# Side-chain swaps at a nanobody–rubrerythrin interface

Target, a bacterial rubrerythrin: MVIKYLNADELFKVAMNIEKQGIDFYQNAIDKSTDKKITEFLKFLVKEEERHYETFKKMDAEMQDIRFRPEGFDEEISQYLRSLVNSGVFENILPRSEWQNITIRDAVNIGIQVEKTSILFYSGILDITEEQSARPALEKIIQEEKHHLVTLSNFWKELK

Starting nanobody: EVQLQASGGGLVQAGGSLRLSCAASRSIDDLFRMGWYRQAPGKQRELVASIFSSGNTNYPDSVKGRFAISRDNAENTVYLQMNSLKPEDTAVYYCNTEDPSLGSFWGQGTQVTVSS

Predicted starting complex, target first:
């Protein structure tokens, strides 16, 4: 997914796409894993990302209904957010055609990279969000992504 | 393109149950996400249940524990089991599939009316 232009009304659609890529990527990794503990965590990640997808979908619908208007969105912020997506999401780190060709250790490493991107991207949305009803949901998602990063990092240290 | 046919609505007394069906024109194995929404007069359409290709489900708090979504891949059908119905559940219910690659497809609504 390579974005040349990014408007404010596309922010939650991009978030939904990031979450969908993660669901697909982690499902592939589950099929490869022989470690029960890693497999159970990957299943947990899929469920978490499915919930995130639903949350962003609701936020996107609310934006289309003119209830949500981010302020402070300009070309500098747009360039920053595009740079995160264009380099740091699953499909831009590794093409989908190669997902079955990597080890579980490589999959965990890619997961770490995308969790970092997600935290930065979603924090970027939060920074320009004045809508009080949307902020707690964004903050919760960001905290959940941070916990995912810690757990993936611990697995990375254990894998060879 | 996916065609969706929703059915099973009707009139039921409070505390009763109904089961809605959504038949798809193609295999539902390939569909990323299917959902049930409802819309009462003068209100916005809201999600009441979704099911992903993984089999995982999601519900808003207003129906959690009372509604259950399920799928039957052999019949290409998704169900919504609605229990402990309340007058507030009265609405037109729609089934939907949404996939960023294929687009969003909606069935025609089926009326559910819950009398006190």
């Amino acid at each position: 997914m390579v974005i040349k232009y990014l408007n404010a009304d596309e922010l939650f659609k991009v978030a939904m796409n990031i979450e969908k890529q993660g669901i697909d990527f982690y499902q592939n990794a589950i099929d490869k894993s022989t470690d029960k503990k890693i497999t159970e965590f990957l299943k947990f990640l899929v469920k978490e990302e499915e919930r995130h997808y639903e949350t962003f979908k609701k936020m996107d619908a609310e934006m289309q209904d003119i209830r949500f208007r981010p302020e402070g969105f300009d070309e500098e912020i747009s360039q920053y957010l595009r740079s995160l997506v264009n380099s740091g999401v699953f499909e831009n780190i590794l093409p989908r055609s190669e997902w079955q060709n990597i080890t579980i250790r490589d999959a965990v490493n890619i997961g770490i990279q995308v969790e970092k991107t997600s935290i930065l991207f979603y924090s970027g949305i939060l920074d320009i969000t004045e809508e009080q009803s949307a902020r707690p949901a964004l903050e919760k998602i960001i905290q959940e992504e941070k916990h995912h990063l810690v757990t993936l990092s611990n697995f990375w240290k254990e894998l060879k | 393109e996916v065609q969706l046919q929703a059915s099973g609505g009707g009139l039921v007394q409070a505390g009763g149950s109904l089961r809605l069906s959504c038949a798809a024109s193609r295999s539902i194995d390939d569909l990323f996400r299917m959902g049930w929404y409802r819309q009462a007069p003068g209100k916005q359409r809201e999600l009441v249940a979704s099911i992903f290709s993984s089999g995982n489900t999601n519900y808003p708090d207003s129906v959690k524990g009372r509604f259950a979504i399920s799928r039957d891949n052999a019949e290409n059908t998704v169900y919504l089991q609605m229990n402990s119905l309340k007058p507030e559940d009265t609405a037109v219910y729609y089934c939907n599939t949404e996939d960023p690659s294929l687009g969003s497809f909606w069935g025609q609504g089926t009326q559910v009316t819950v009398s006190s």

The site is a helical surface comprising target residues M16, N17, K20, I23, Q27, V46, K47, E50, Y53, E54 and K57. The binder meets it mainly through its three CDR loops. Numbering is sequential along each chain and follows no antibody scheme.

All structures and binding effects described here are computed, and none is measured. Each step makes one swap in the binder and is compared with the working design, the best sequence up to that point.

## CDR1 and CDR2 against the helices

The first step is N56K in CDR2, where the asparagine rests against target E50 and hydrogen-bonds to it. After N56K, the binder likely binds far more loosely. The variant has no reliable pose, so its contacts are unknown. Lysine could in principle pair with a glutamate, but it may be too long to replace the compact amide here.

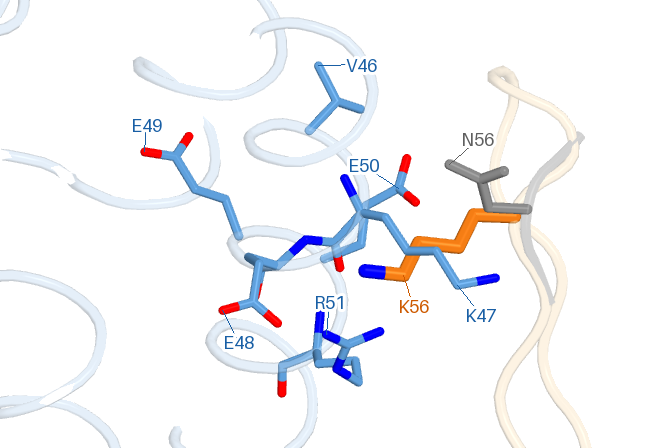
N56K overlaid on the starting pose near target K47, E50 and R51, with the old side chain gray, the new one orange and target residues blue. Each close-up shows one of several predicted models, with close polar atoms joined by dashes; the text counts only contacts that most of the models share.

F32L alters a CDR1 phenylalanine that lies against target K20, I23 and Y53. The predictions suggest that F32L leaves affinity much lower. The binder cannot be placed with confidence. Leucine is also hydrophobic, but probably lacks the broad, flat face needed to cover this patch.

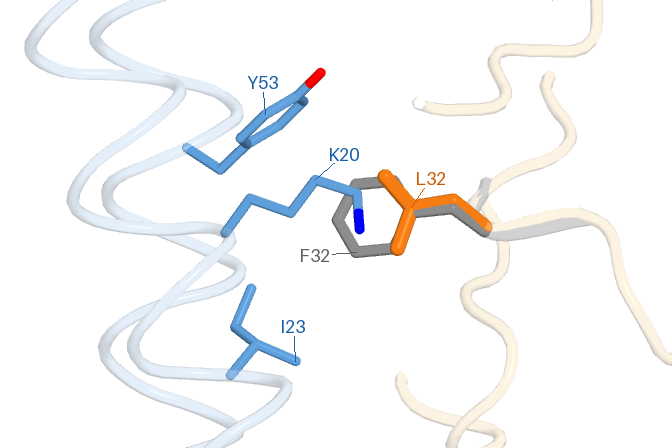
F32L overlaid on the starting pose, with target K20, I23 and Y53.

N58K replaces a CDR2 asparagine in contact with target E54. The N58K variant shows much poorer predicted binding. Its pose is uncertain, and any explanation is tentative. Target R51 is nearby, so a lysine might meet repulsion that outweighs its attraction to E54.

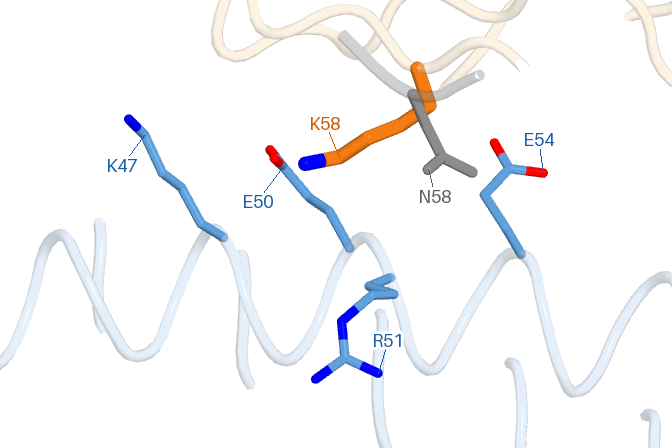
N58K with target K47, E50, R51 and E54.

R33M changes a CDR1 arginine that touches target Y53, E54 and K57, forming a salt bridge with E54 while sitting near the positive charge of K57. The variant has improved modelled binding and becomes the working design. Methionine lies against E54. Binder N58 gains a hydrogen bond to E54, binder N96 gains one to K57, and binder E98 reaches target M16, although binder F52 loses contact with Y53. Relieving the repulsion with K57 appears to be worth more than the salt bridge.

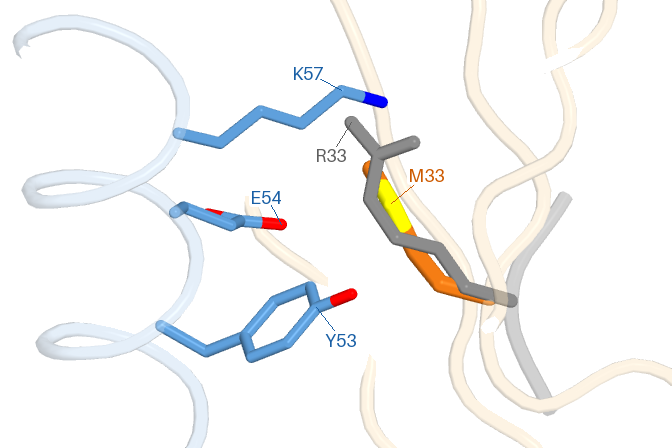
R33M with target Y53, E54 and K57.

N58D places a carboxylate where the binder's amide now hydrogen-bonds to target E54. It leaves the predicted hold on the target looser than that of the working design. The aspartate touches target R51 but sits close to the negative E54, and binder E98 loses its contact with target M16. Between these opposite charges, a neutral amide seems to fit better than either lysine or aspartate.

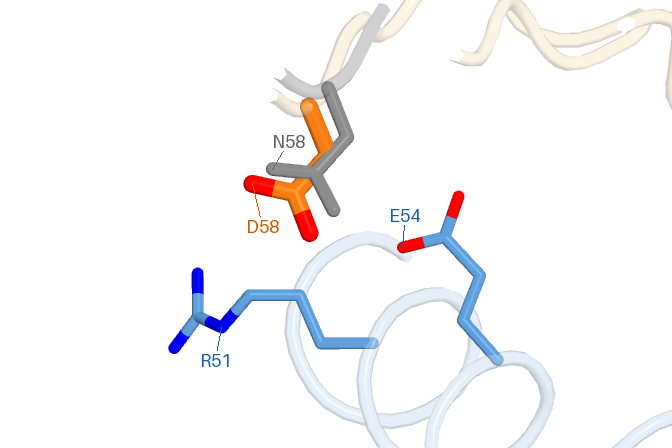
N58D with target R51 and E54.

F32Y adds a hydroxyl to the binder ring that covers target K20, I23 and Y53. After F32Y, binding is expected to be far weaker. No dependable pose emerges. The hydroxyl may crowd the patch or be buried without a partner, which would mean that aromatic character alone is insufficient.

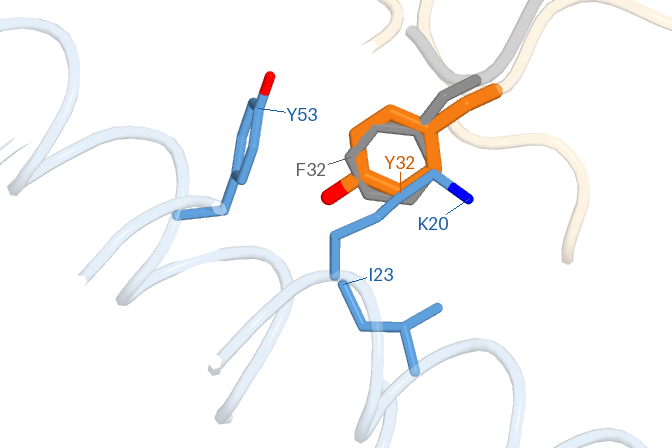
F32Y with target K20, I23 and Y53.

## Around target Y53, E54 and K57

E98D shortens a CDR3 glutamate that touches target M16, Y53 and K57 and forms a salt bridge with K57. It would seem that E98D leaves predicted affinity much higher, and the working design becomes R33M/E98D. Aspartate gives up M16, keeps the salt bridge and adds a hydrogen bond to Y53. Binder framework residue L47 also comes into contact with target E54. The shorter side chain probably positions its carboxylate to serve both Y53 and K57, with less flexibility to lose on binding.

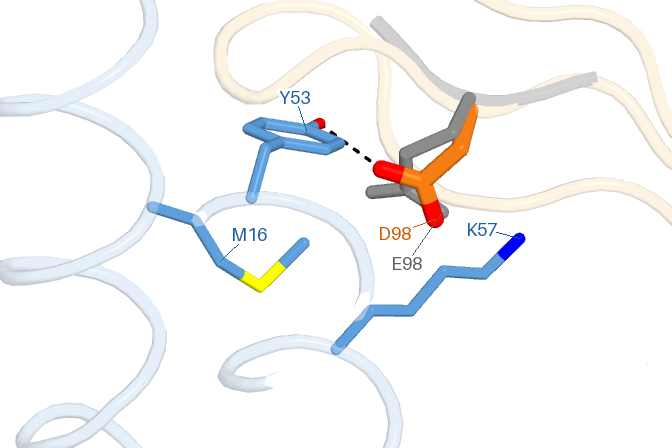
E98D with target M16, Y53 and K57.

M33Y replaces the binder methionine, which at this point lies against target Y53 and E54. The M33Y variant shows better computed binding and is carried forward, making the working design R33Y/E98D relative to the start. Tyrosine hydrogen-bonds to E54 and rests against both E54 and K57. Binder F52 regains Y53 and binder D99 forms a salt bridge with target K20, while the L47 contact is lost and binder D98 keeps only its hydrogen bond with Y53. Tyrosine plausibly combines the useful features of its predecessors, offering E54 a polar partner without bringing a positive charge near K57.

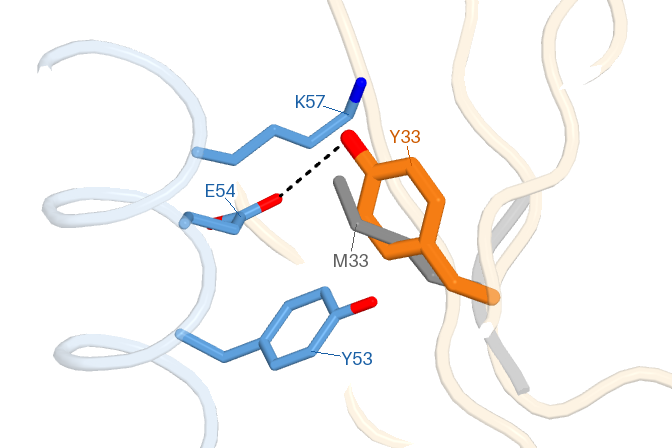
M33Y with target Y53, E54 and K57.

Y33K exchanges that tyrosine, with its hydrogen bond to target E54 and contact with K57, for lysine. The variant has sharply reduced predicted binding. Lysine touches Y53 and forms a salt bridge with E54, but lies near the like charge of K57, as arginine did. Binder Y37 picks up a contact with K57, and binder N58 loses its hydrogen bond to E54. The result supports the inference that a positive charge is costly here even when it has a partner.

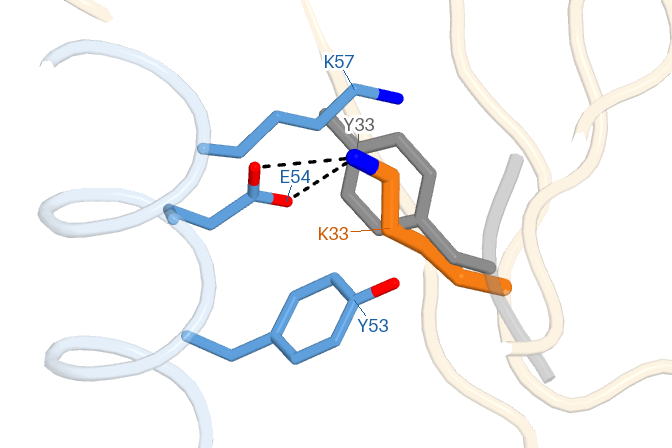
Y33K with target Y53, E54 and K57.

F52L alters the CDR2 ring that spans target E50, Y53 and E54. It leaves the modelled hold on the target much looser. Leucine retains E50 and E54 but misses Y53, and the pose shifts. Binder Y33 now touches Y53, and binder framework residues Y37 and R45 reach target A61. Binder D99 loses its salt bridge with target K20, and binder N56 no longer lies snugly against E50. The larger ring probably helps set the orientation of the whole binder.

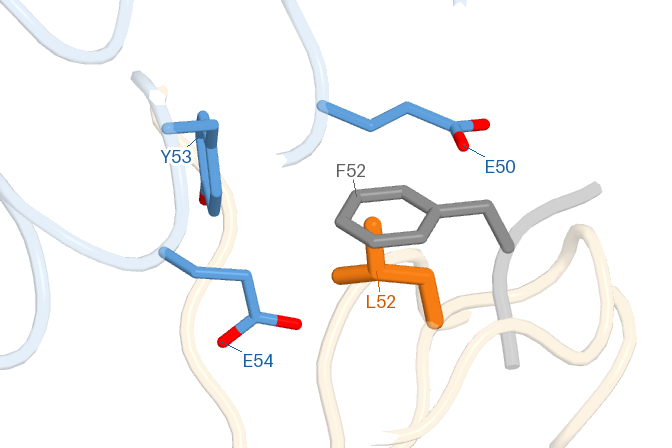
F52L with target E50, Y53 and E54.

F32E puts an acid in place of the binder ring on target K20, I23 and Y53. After F32E, the binder likely binds far more weakly. Glutamate keeps only K20 and lies near the negative charges of target D24 and E50. In CDR3, D99 loses K20 and P100 loses Y53. New contacts, including a hydrogen bond from binder S104 to target K57, do not appear to offset the repulsion and lost nonpolar cover.

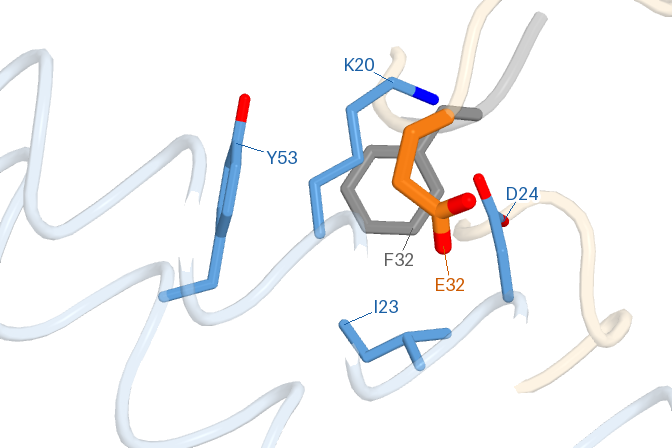
F32E with target K20, I23, D24 and Y53.

D98L removes the binder carboxylate that hydrogen-bonds to target Y53 and pairs with K57. The calculations suggest that D98L leaves affinity much lower. They yield no trustworthy pose. Leucine resembles aspartate in shape but can make neither polar interaction, so the benefit of aspartate probably depends on its chemistry as well as its length.

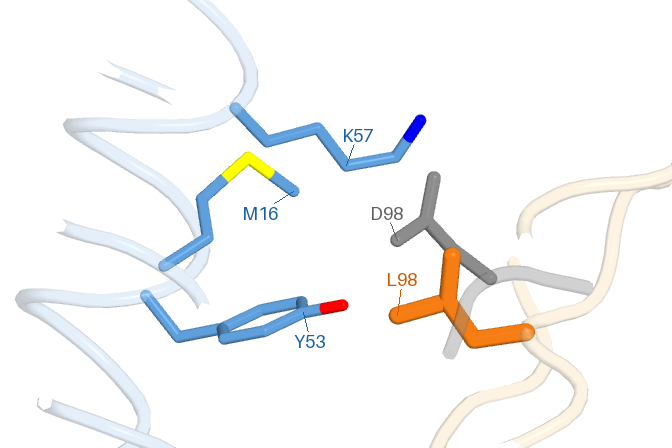
D98L overlaid on the working design's pose, with target M16, Y53 and K57.

Y33T substitutes a smaller hydroxyl-bearing residue for the binder tyrosine that meets target E54 and K57. The Y33T variant shows much poorer predicted binding. Threonine only grazes Y53 and E54, and binder N58 again loses its hydrogen bond to E54. A hydroxyl seems to help only on a side chain long enough to reach the helix.

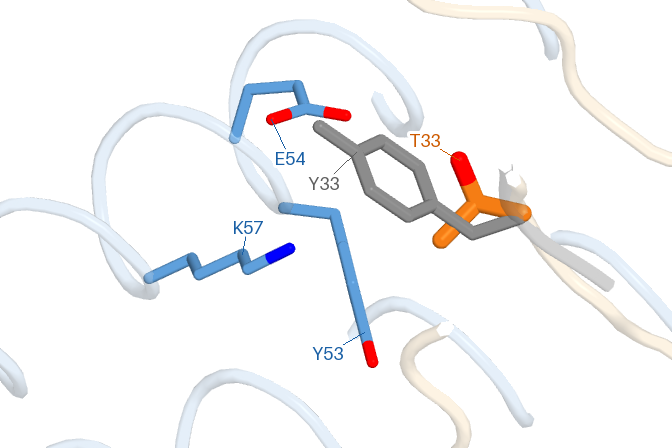
Y33T with target Y53, E54 and K57.

N96D adds a negative charge to the CDR3 residue that hydrogen-bonds to target K57. The variant has reduced modelled binding. Aspartate does form a salt bridge with K57, while binder Y33 gains contact with target Y53 and binder Q44 with target F68. However, binder D98 loses its hydrogen bond to Y53, and binder D99 its salt bridge with target K20. Another acid so close to D98 may disturb the loop more than the new pairing repays.

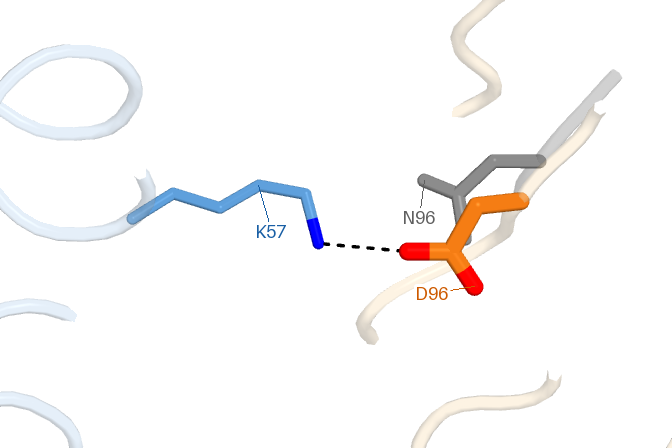
N96D with target K57.

## The CDR2 turn and the CDR1 contacts

N56F replaces the binder amide hydrogen-bonded to target E50 with an aromatic ring. It leaves the predicted hold on the target far looser. Phenylalanine lies against target K47 and E50 but cannot make the hydrogen bond. Binder L47 gains contact with target E54, whereas binder F52 loses its contact there and N58 its hydrogen bond. Taken with N56K, this suggests that the position suits a small polar side chain.

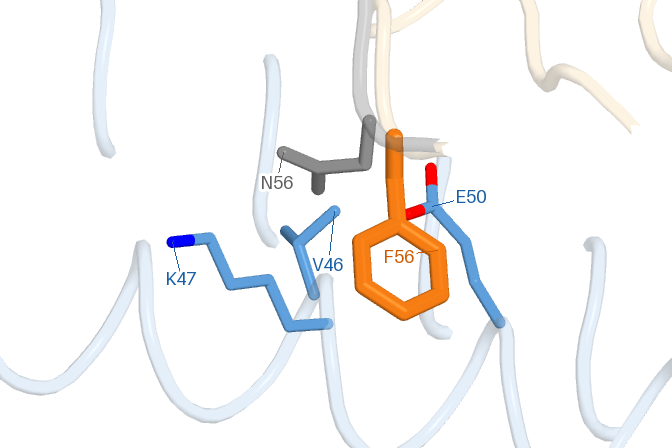
N56F with target V46, K47 and E50.

F32G removes the binder side chain that covers target K20, I23 and Y53. After F32G, binding is expected to be much weaker. Glycine makes only marginal contact with K20. Binder Y33 gains Y53, but binder D99 loses K20 and binder P100 loses target N17. As with F32E, the losses extend into CDR3, suggesting that the ring also helps seat that loop.

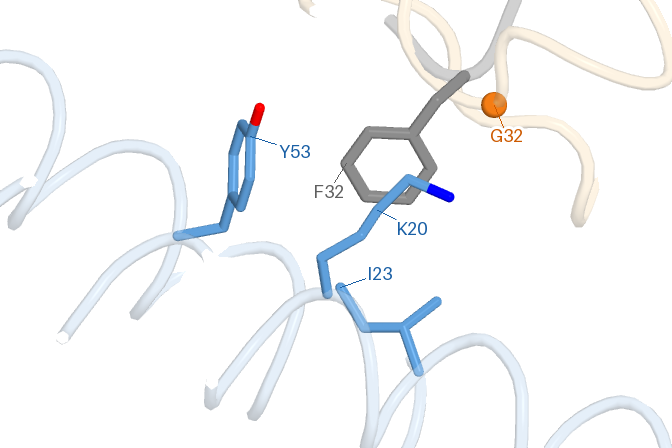
F32G with target K20, I23 and Y53.

Y33D introduces a short acid where the binder tyrosine hydrogen-bonds to target E54 and lies against K57. It would seem that Y33D leaves predicted affinity far lower. The pose is too uncertain to assign contacts. Aspartate probably shares threonine's lack of reach and also brings a negative charge toward E54.

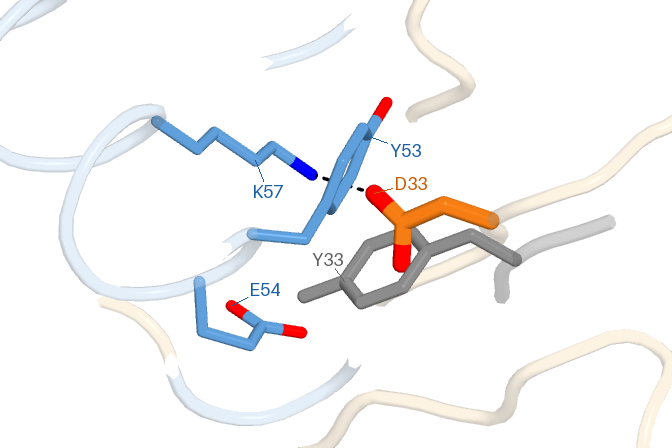
Y33D with target Y53, E54 and K57.

## What the target favors

The best design overall is R33Y/E98D, which has a confidently predicted interface and far better computed binding than the start.

Final sequence: EVQLQASGGGLVQAGGSLRLSCAASRSIDDLFYMGWYRQAPGKQRELVASIFSSGNTNYPDSVKGRFAISRDNAENTVYLQMNSLKPEDTAVYYCNTDDPSLGSFWGQGTQVTVSS

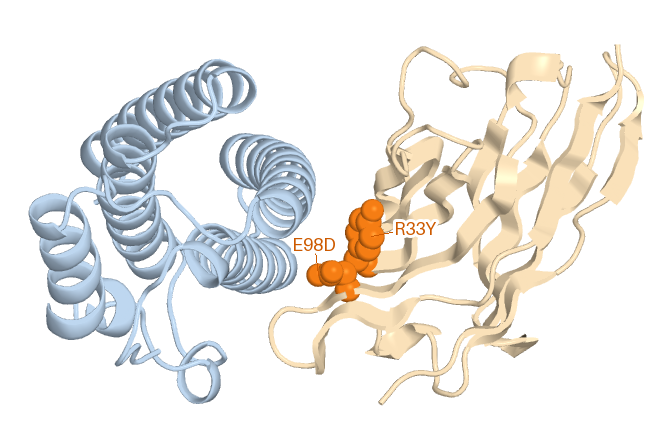
The final complex, with the target pale blue, the binder pale orange and the R33Y/E98D side chains as orange spheres.

The predictions favor aromatic side chains across the middle of the site. Binder F32 covers target K20, I23 and Y53, and binder F52 spans target E50, Y53 and E54. Binder position 33 does best with a large, uncharged residue, preferably a tyrosine that can hydrogen-bond to E54 while lying against K57.

Around these rings, they favor short polar side chains. Aspartate at binder position 98 engages both Y53 and K57, and asparagines at 56, 58 and 96 hydrogen-bond to target E50, E54 and K57, respectively. Binder S50, S54, D99 and P100 also contribute contacts, but their preferences are untested.

The changes to avoid, on these predictions, are smaller side chains at 32 or 52, a hydroxyl or acid at 32, short or charged residues at 33, bulk at 56 and a nonpolar residue at 98. Added charge at 58 or 96 is also disfavored. Acidic and basic residues lie close together on this target, so a new salt bridge can cost more in repulsion or neighboring contacts than it gains.